Client: What surface does this minibinder cover on its target, a bacterial KTSC domain-containing protein?

Consultant: A patch made mostly of strands and loops. It offers two neighbouring leucines, a glutamine, a phenylalanine and a proline, along with a positively charged lysine and arginine. All the structures and binding outcomes we discuss are computed predictions, with no experimental measurement behind them.

Client: Here is the target: MERIRVSSSNIKEIGYLLGTLEILFKNNTIYQYKQVPENIYNQLINSSSKGTYFSENIKNEFPCRKIR

And here is the 91-residue starting binder: MTPEQRRMMREMERMADRFNRRAKELMREVPPGLRQAVFDLYADAMDRVSALVSDLSPEKYAEVRAIVDRVSAELERRYGPEGRRASAAAQ

Structure prediction before any mutation:
């Protein structure tokens, strides 16, 4: 999955494909969040604080898997 | 991106949307002890789909459709209303 680099204190890259949100964190861990609506991805990517938006709206709202 | 690739991507998005939504419904409907099993089967399918769509072609789209169709049928057989009714009767 292709990811884009973002400006954030703890998120390095974000990707989205077919309801899967993939996040590369600055500690080099990768998590995939499943069943994420596209509007949530759009709000995350357009947020002025992506780390805050993620923690408040995504982290505990969608099932996830650590993939590395 | 060509008009054909754009159309294939839109069709894939609709297919994935239906698959994602149905998996979410099944996870909500099954007993809590089965939620992880439903999620694992669904998520493994979406991992395979994601690997195929990085360089989408008609051949890869056909593979994705086959995966989604097969896993959707398996989810329905195991965890759909009929499958749950059969499991309950066997208890």
């Amino acid at each position: 999955m292709e990811r884009i680099r973002v400006s954030s204190s703890n998120i390095k890259e974000i990707g989205y494909l077919l309801g899967t949100l993939e996040i590369l964190f600055k500690n080099n861990t990768i998590y995939q969040y499943k069943q994420v609506p596209e509007n949530i991805y759009n709000q995350l990517i357009n947020s002025s604080s992506k780390g805050t938006y993620f923690s408040e709206n995504i982290k505990n709202e969608f099932p996830c898997r650590k993939i590395r | 991106m060509t008009p054909e690739q754009r159309r294939m991507m839109r069709e894939m998005e609709r297919m994935a949307d239906r698959f994602n939504r149905r998996a979410k419904e099944l996870m909500r409907e099954v007993p809590p002890g089965l939620r992880q099993a439903v999620f694992d089967l669904y998520a493994d399918a979406m991992d395979r789909v994601s690997a195929l769509v990085s360089d989408l072609s008609p051949e890869k789209y056909a593979e994705v459709r086959a995966i989604v169709d097969r896993v959707s049928a398996e989810l329905e057989r195991r965890y759909g209303p009929e499958g749950r009714r059969a499991s309950a009767a066997a208890q």

How do they fit together?

Consultant: Binder helix 1 lies against target L18 and Q35. Helix 2 reaches from target L17 to P63 and sets acidic side chains against target K34 and R65. Each mutant is compared with the template, meaning the best design so far, beginning with this one.

Client: What does M46Y do in binder helix 2?

Consultant: Predicted binding is much weaker. Binder M46 only grazes target L18 and K34, yet with tyrosine there the binder cannot be placed reliably. A rigid ring may not fit where a flexible methionine does, but that is an inference.

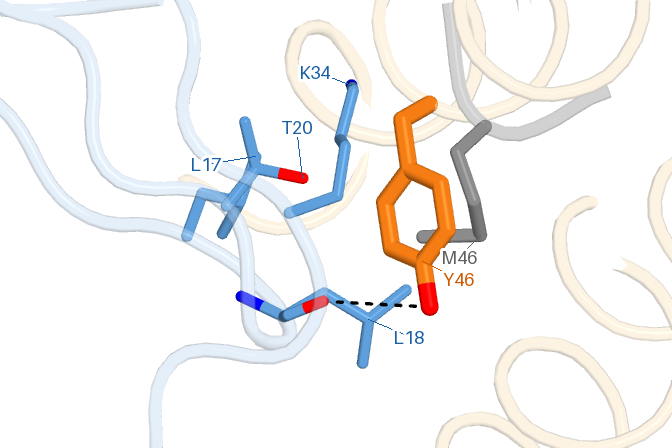
M46Y is shown near target L17, L18, T20 and K34, with the old side chain gray, the new one orange and the target's residues blue. Only one of the repeated predictions is pictured each time, with dashes for its possible hydrogen bonds; the text counts only contacts that most of the models share.

Client: And A23G, in helix 1?

Consultant: It is predicted to impair binding greatly. Binder A23 makes only marginal contact with target Q35, and the mutant has no dependable bound model. Glycine tends to destabilize helices, which may matter more than the lost contact.

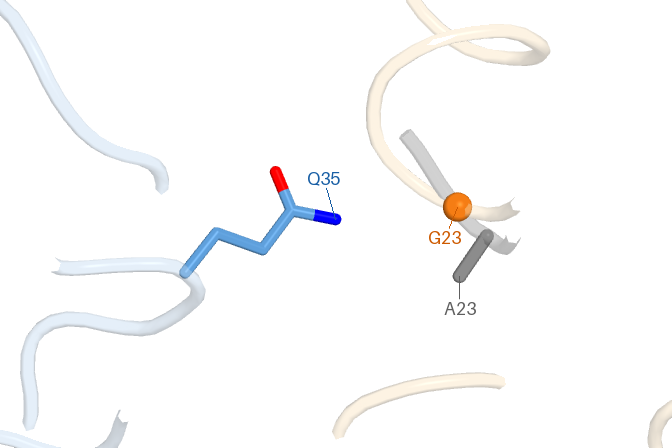
A23G is shown beside target Q35.

Client: How does D44E in helix 2 fare?

Consultant: Predicted affinity decreases. Binder D44 forms a salt bridge with target R65. Glutamate keeps the charge but carries it one carbon farther out, perhaps spoiling the geometry, though the mutant's placement is too uncertain to tell.

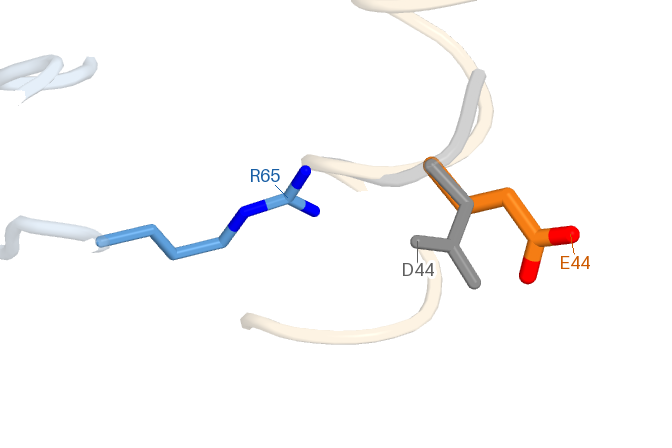
D44E is shown with target R65.

Client: What about K24N in helix 1?

Consultant: Predicted binding is weaker. Binder K24 rests against target Q35, and the shorter asparagine may lack the reach to do so. There is no trustworthy arrangement of the mutant complex to confirm that.

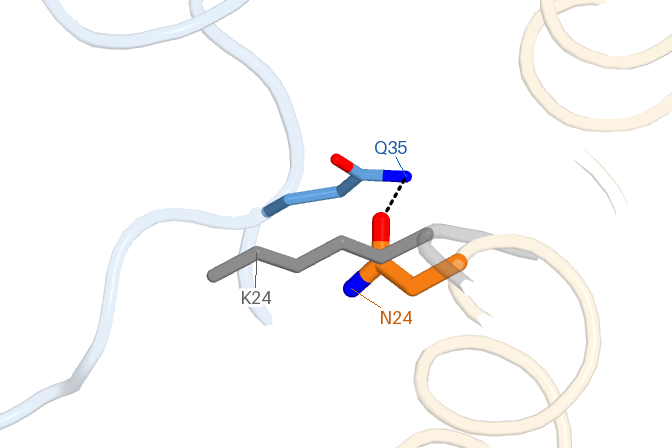
K24N is shown next to target Q35.

Client: And M12I, also in helix 1?

Consultant: This replacement is predicted to improve binding, and it enters the template. Like methionine, isoleucine sits against target L18, and now binder M9 does too. Binder D40 gains a salt bridge to target R65, binder N20 moves its hydrogen bond from the target L18 backbone to Q35, and binder Y42 leaves target K34. The branched hydrophobic side chain may seat the helices a little differently.

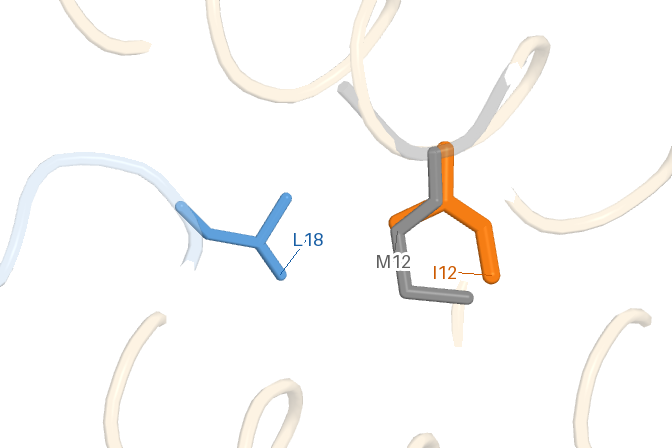
M12I is shown against target L18.

Client: With I12 in place, what does K24R do?

Consultant: Predicted binding is essentially unchanged, so the template keeps K24. Arginine lies against target Q35 as lysine does, one long, positive side chain standing in for another with no new partner.

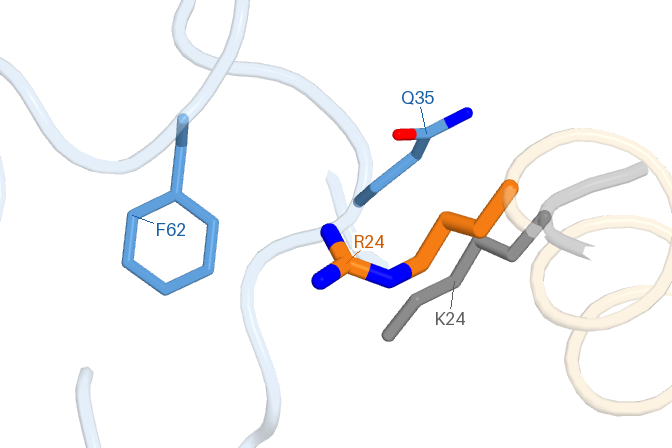
K24R is shown with target Q35 and F62.

Client: What about A23S, next door?

Consultant: Predicted affinity increases, and S23 is carried forward. Serine adds a hydroxyl while staying small, but both it and alanine merely brush target Q35, so the contacts do not explain the gain.

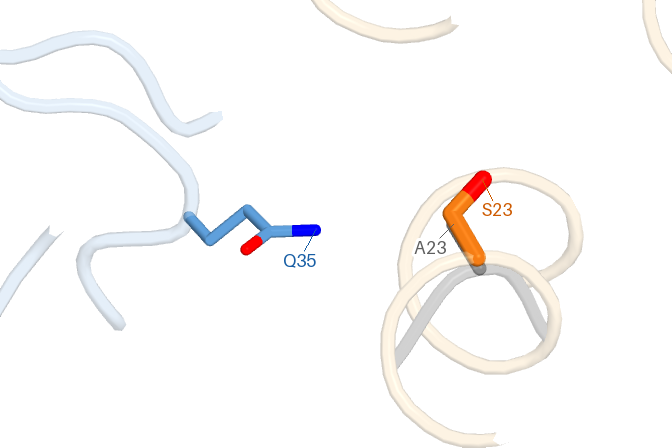
A23S is shown near target Q35.

Client: How does N20L in helix 1 compare?

Consultant: Predicted binding is far weaker. Leucine still touches target Q35 but cannot make the hydrogen bond that binder N20 forms with it. Binder S23 picks up a hydrogen bond to Q35, and binder A16 meets target L18, without making up the difference. That suggests the polar amide at position 20 matters.

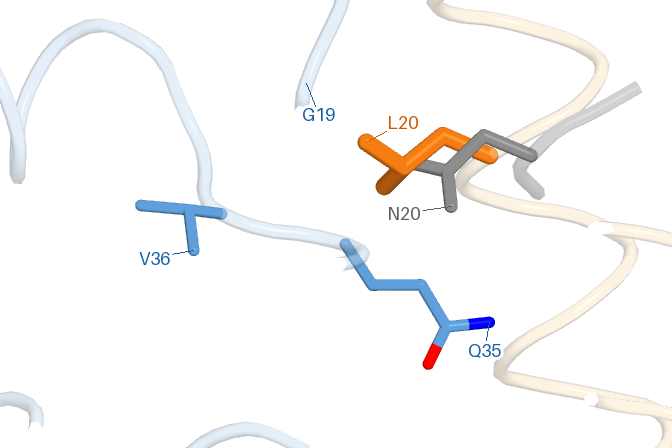
N20L is shown among target G19, Q35 and V36.

Client: What does K24R do on the template that carries S23?

Consultant: Here predicted binding is stronger, and R24 joins the template. Arginine keeps lysine's contact with target Q35, adds F62 and hydrogen bonds to the backbone of E61. Binder E13 and A16 settle against target L18, and binder N20 switches its hydrogen bond from Q35 back to the L18 backbone. The two K24R mutants differ only at position 23, so arginine's benefit appears to depend on that neighbour.

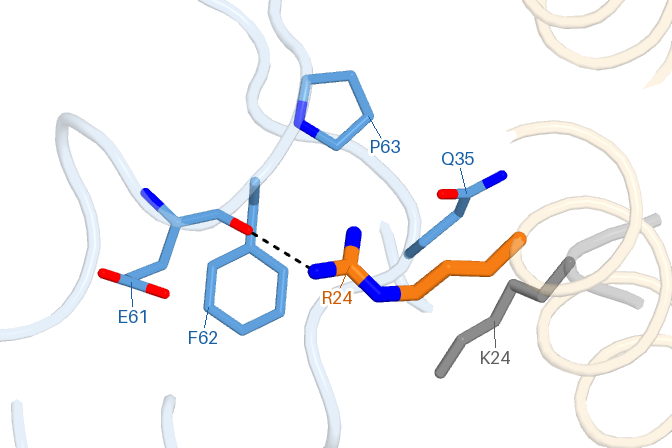
K24R is shown with target Q35, E61, F62 and P63.

Client: And R24N?

Consultant: Predicted affinity decreases sharply. Asparagine scarcely reaches target Q35 and loses both F62 and the bond to E61. Binder N20 also loses its bond to the target L18 backbone, and binder M27 comes off target P63. A short polar side chain apparently cannot span this gap.

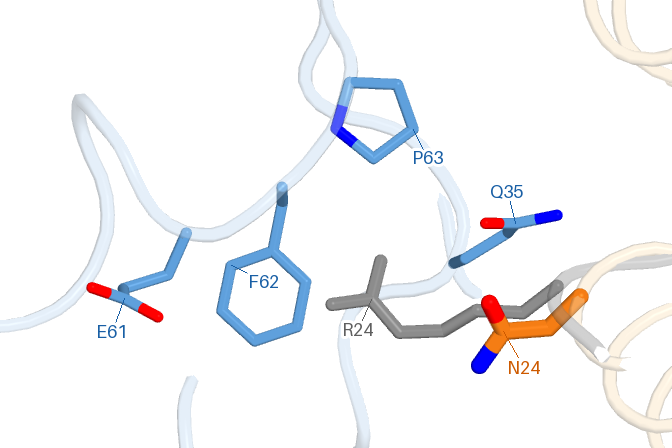
R24N is shown facing target Q35, E61, F62 and P63.

Client: What happens with S23R?

Consultant: It is predicted to impair binding severely. Binder S23 just skims target Q35, and the arginine mutant yields no reliable docked structure. Crowding is a plausible cause, as is repulsion from target K34.

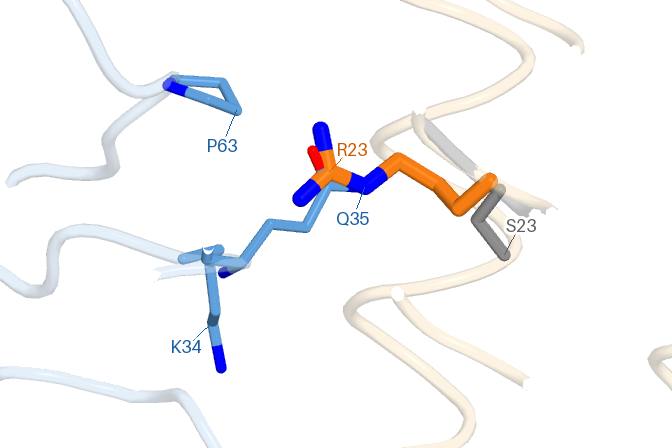
S23R, laid onto the template's pose, is shown with target K34, Q35 and P63.

Client: And A16V in helix 1?

Consultant: Predicted binding is weaker. Alanine and valine both lie against target L18, so the contacts offer no clear reason. Valine's extra bulk or lower helix preference could be responsible.

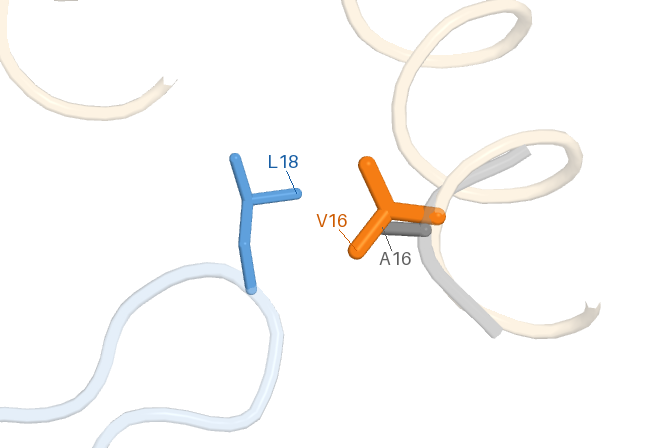
A16V is shown beside target L18.

Client: How about F39W in helix 2?

Consultant: There is a large decrease in predicted affinity. Binder F39 lies across target K34, P63, C64 and R65, whereas tryptophan keeps only K34 and P63. Binder M27 also loses target P63, binder Y42 loses K34, and binder D40 loses its salt bridge to R65. The larger ring seems to unsettle its whole neighbourhood.

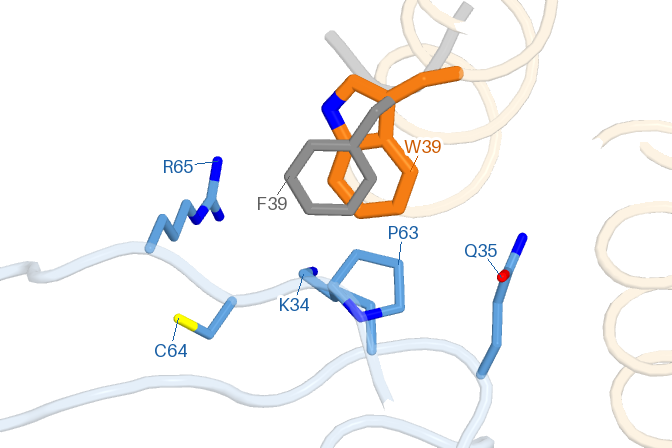
F39W is shown with target K34, Q35, P63, C64 and R65.

Client: Back in helix 1, what does R24L do?

Consultant: Predicted binding is much weaker. Leucine retains target Q35 but gives up F62 and the hydrogen bond to E61. Binder N20 shifts its bond from target L18 to Q35, which binder F39 now touches too, while binder A16 and M27 lose target L18 and P63, respectively. Hydrophobic contact seems a poor substitute for arginine's reach and hydrogen-bonding tip.

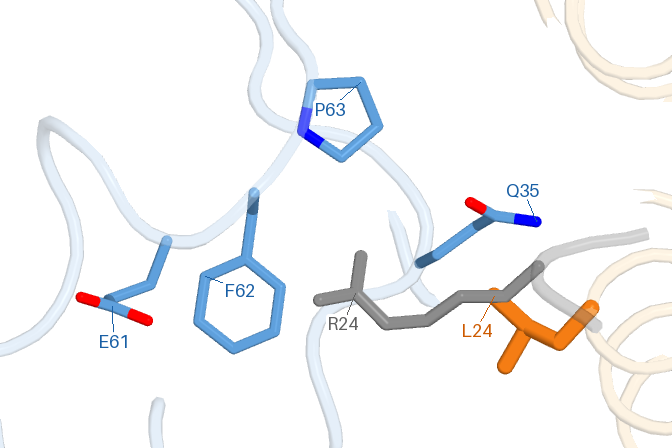
R24L is shown near target Q35, E61, F62 and P63.

Client: What about S50Y in helix 2?

Consultant: This replacement is predicted to impair binding greatly. Binder S50 hardly meets target L17, while tyrosine contacts L17, L18 and T20 and hydrogen bonds to T20. Elsewhere, however, binder F39 loses target C64, binder Y42 loses K34, and binder D40 loses its salt bridge to R65. The bulky ring may win local contacts by levering the rest of the helix out of position.

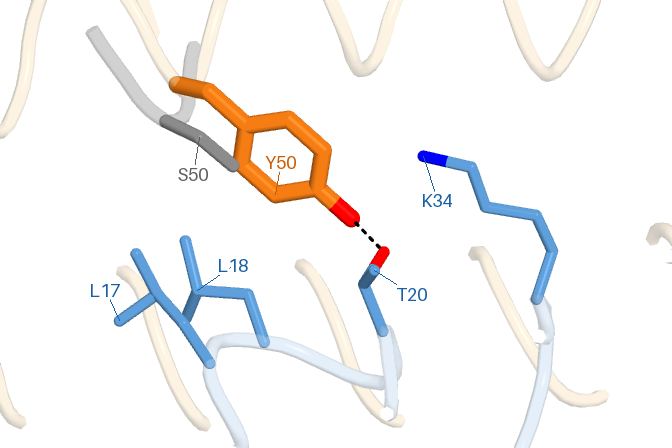
S50Y is shown with target L17, L18, T20 and K34.

Client: And S50I?

Consultant: Predicted affinity increases, so the template takes I50. Where serine only grazes target L17, isoleucine nestles against L17 and T20, and the only contact lost is between binder V53 and target L17. A medium-sized hydrophobic side chain probably fills the space over these strands without the disruption seen with tyrosine.

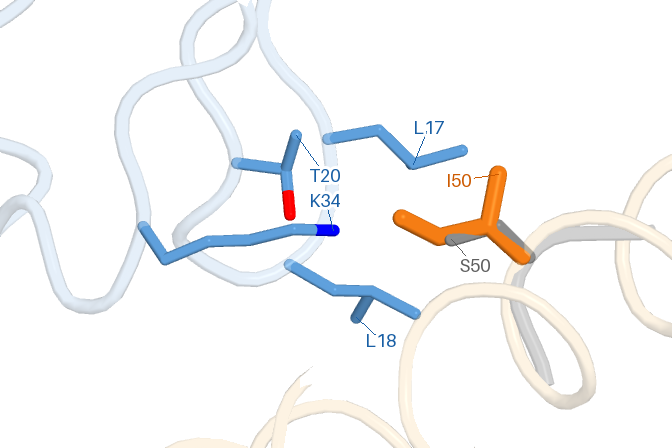
S50I is shown with target L17, L18, T20 and K34.

Client: How does D47M, on the same helix, fare?

Consultant: Predicted binding is far weaker. Binder D47 forms salt bridges with both target K34 and R65, whereas neutral methionine only brushes those two and Q32. Binder I50 gains contact with target M1, and binder M27 loses target P63. The missing negative charge is the likeliest cause.

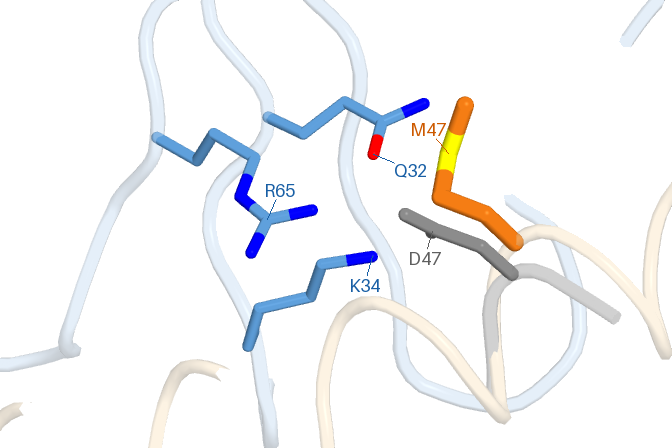
D47M is shown among target Q32, K34 and R65.

Client: Which design comes out best overall?

Consultant: The one combining M12I, A23S, K24R and S50I, whose predicted binding is much stronger than the starting binder's and whose interface is modelled with confidence.

Its sequence is: MTPEQRRMMREIERMADRFNRRSRELMREVPPGLRQAVFDLYADAMDRVIALVSDLSPEKYAEVRAIVDRVSAELERRYGPEGRRASAAAQ

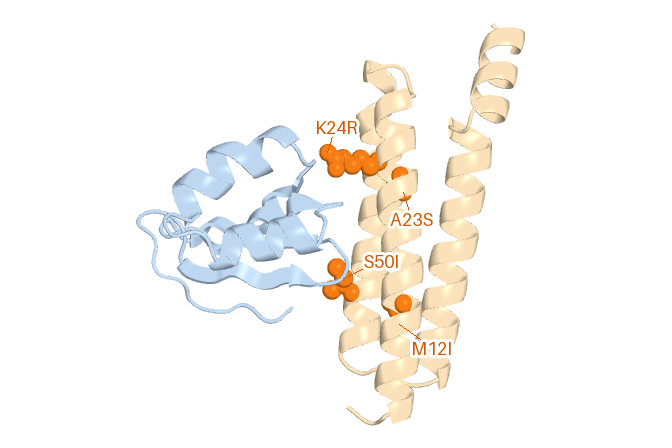
The whole final complex is shown with the target pale blue, the binder pale orange and the side chains that differ from the start as orange spheres.

Client: So what does this target want from a binder?

Consultant: Around target L17, L18 and T20, the predictions favor close, mostly hydrophobic packing. Binder M9, I12, E13, A16, M46 and V53 surround L18, while I50 covers L17 and T20. Isoleucine suits positions 12 and 50, and alanine is preferred to valine at 16.

Near target Q35, they favor polar side chains of particular lengths. Binder N20 bonds to the target L18 backbone, and R24 reaches target F62 and the E61 backbone when a small serine sits at 23. Over target K34 and R65, they favor acidic partners: binder D47 pairs with both, and D40 and D44 with R65. Beside these, binder F39 spreads across target K34 and P63 to R65.

The predictions argue against larger rings at binder positions 39, 46 and 50, glycine or arginine at 23, and shorter side chains at 24. They also disfavor lengthening D44, or trading N20 or D47 for a hydrophobic residue. Added contacts are best judged by what happens across the whole interface, and a replacement that makes no predicted difference on one template can help once its neighbour changes.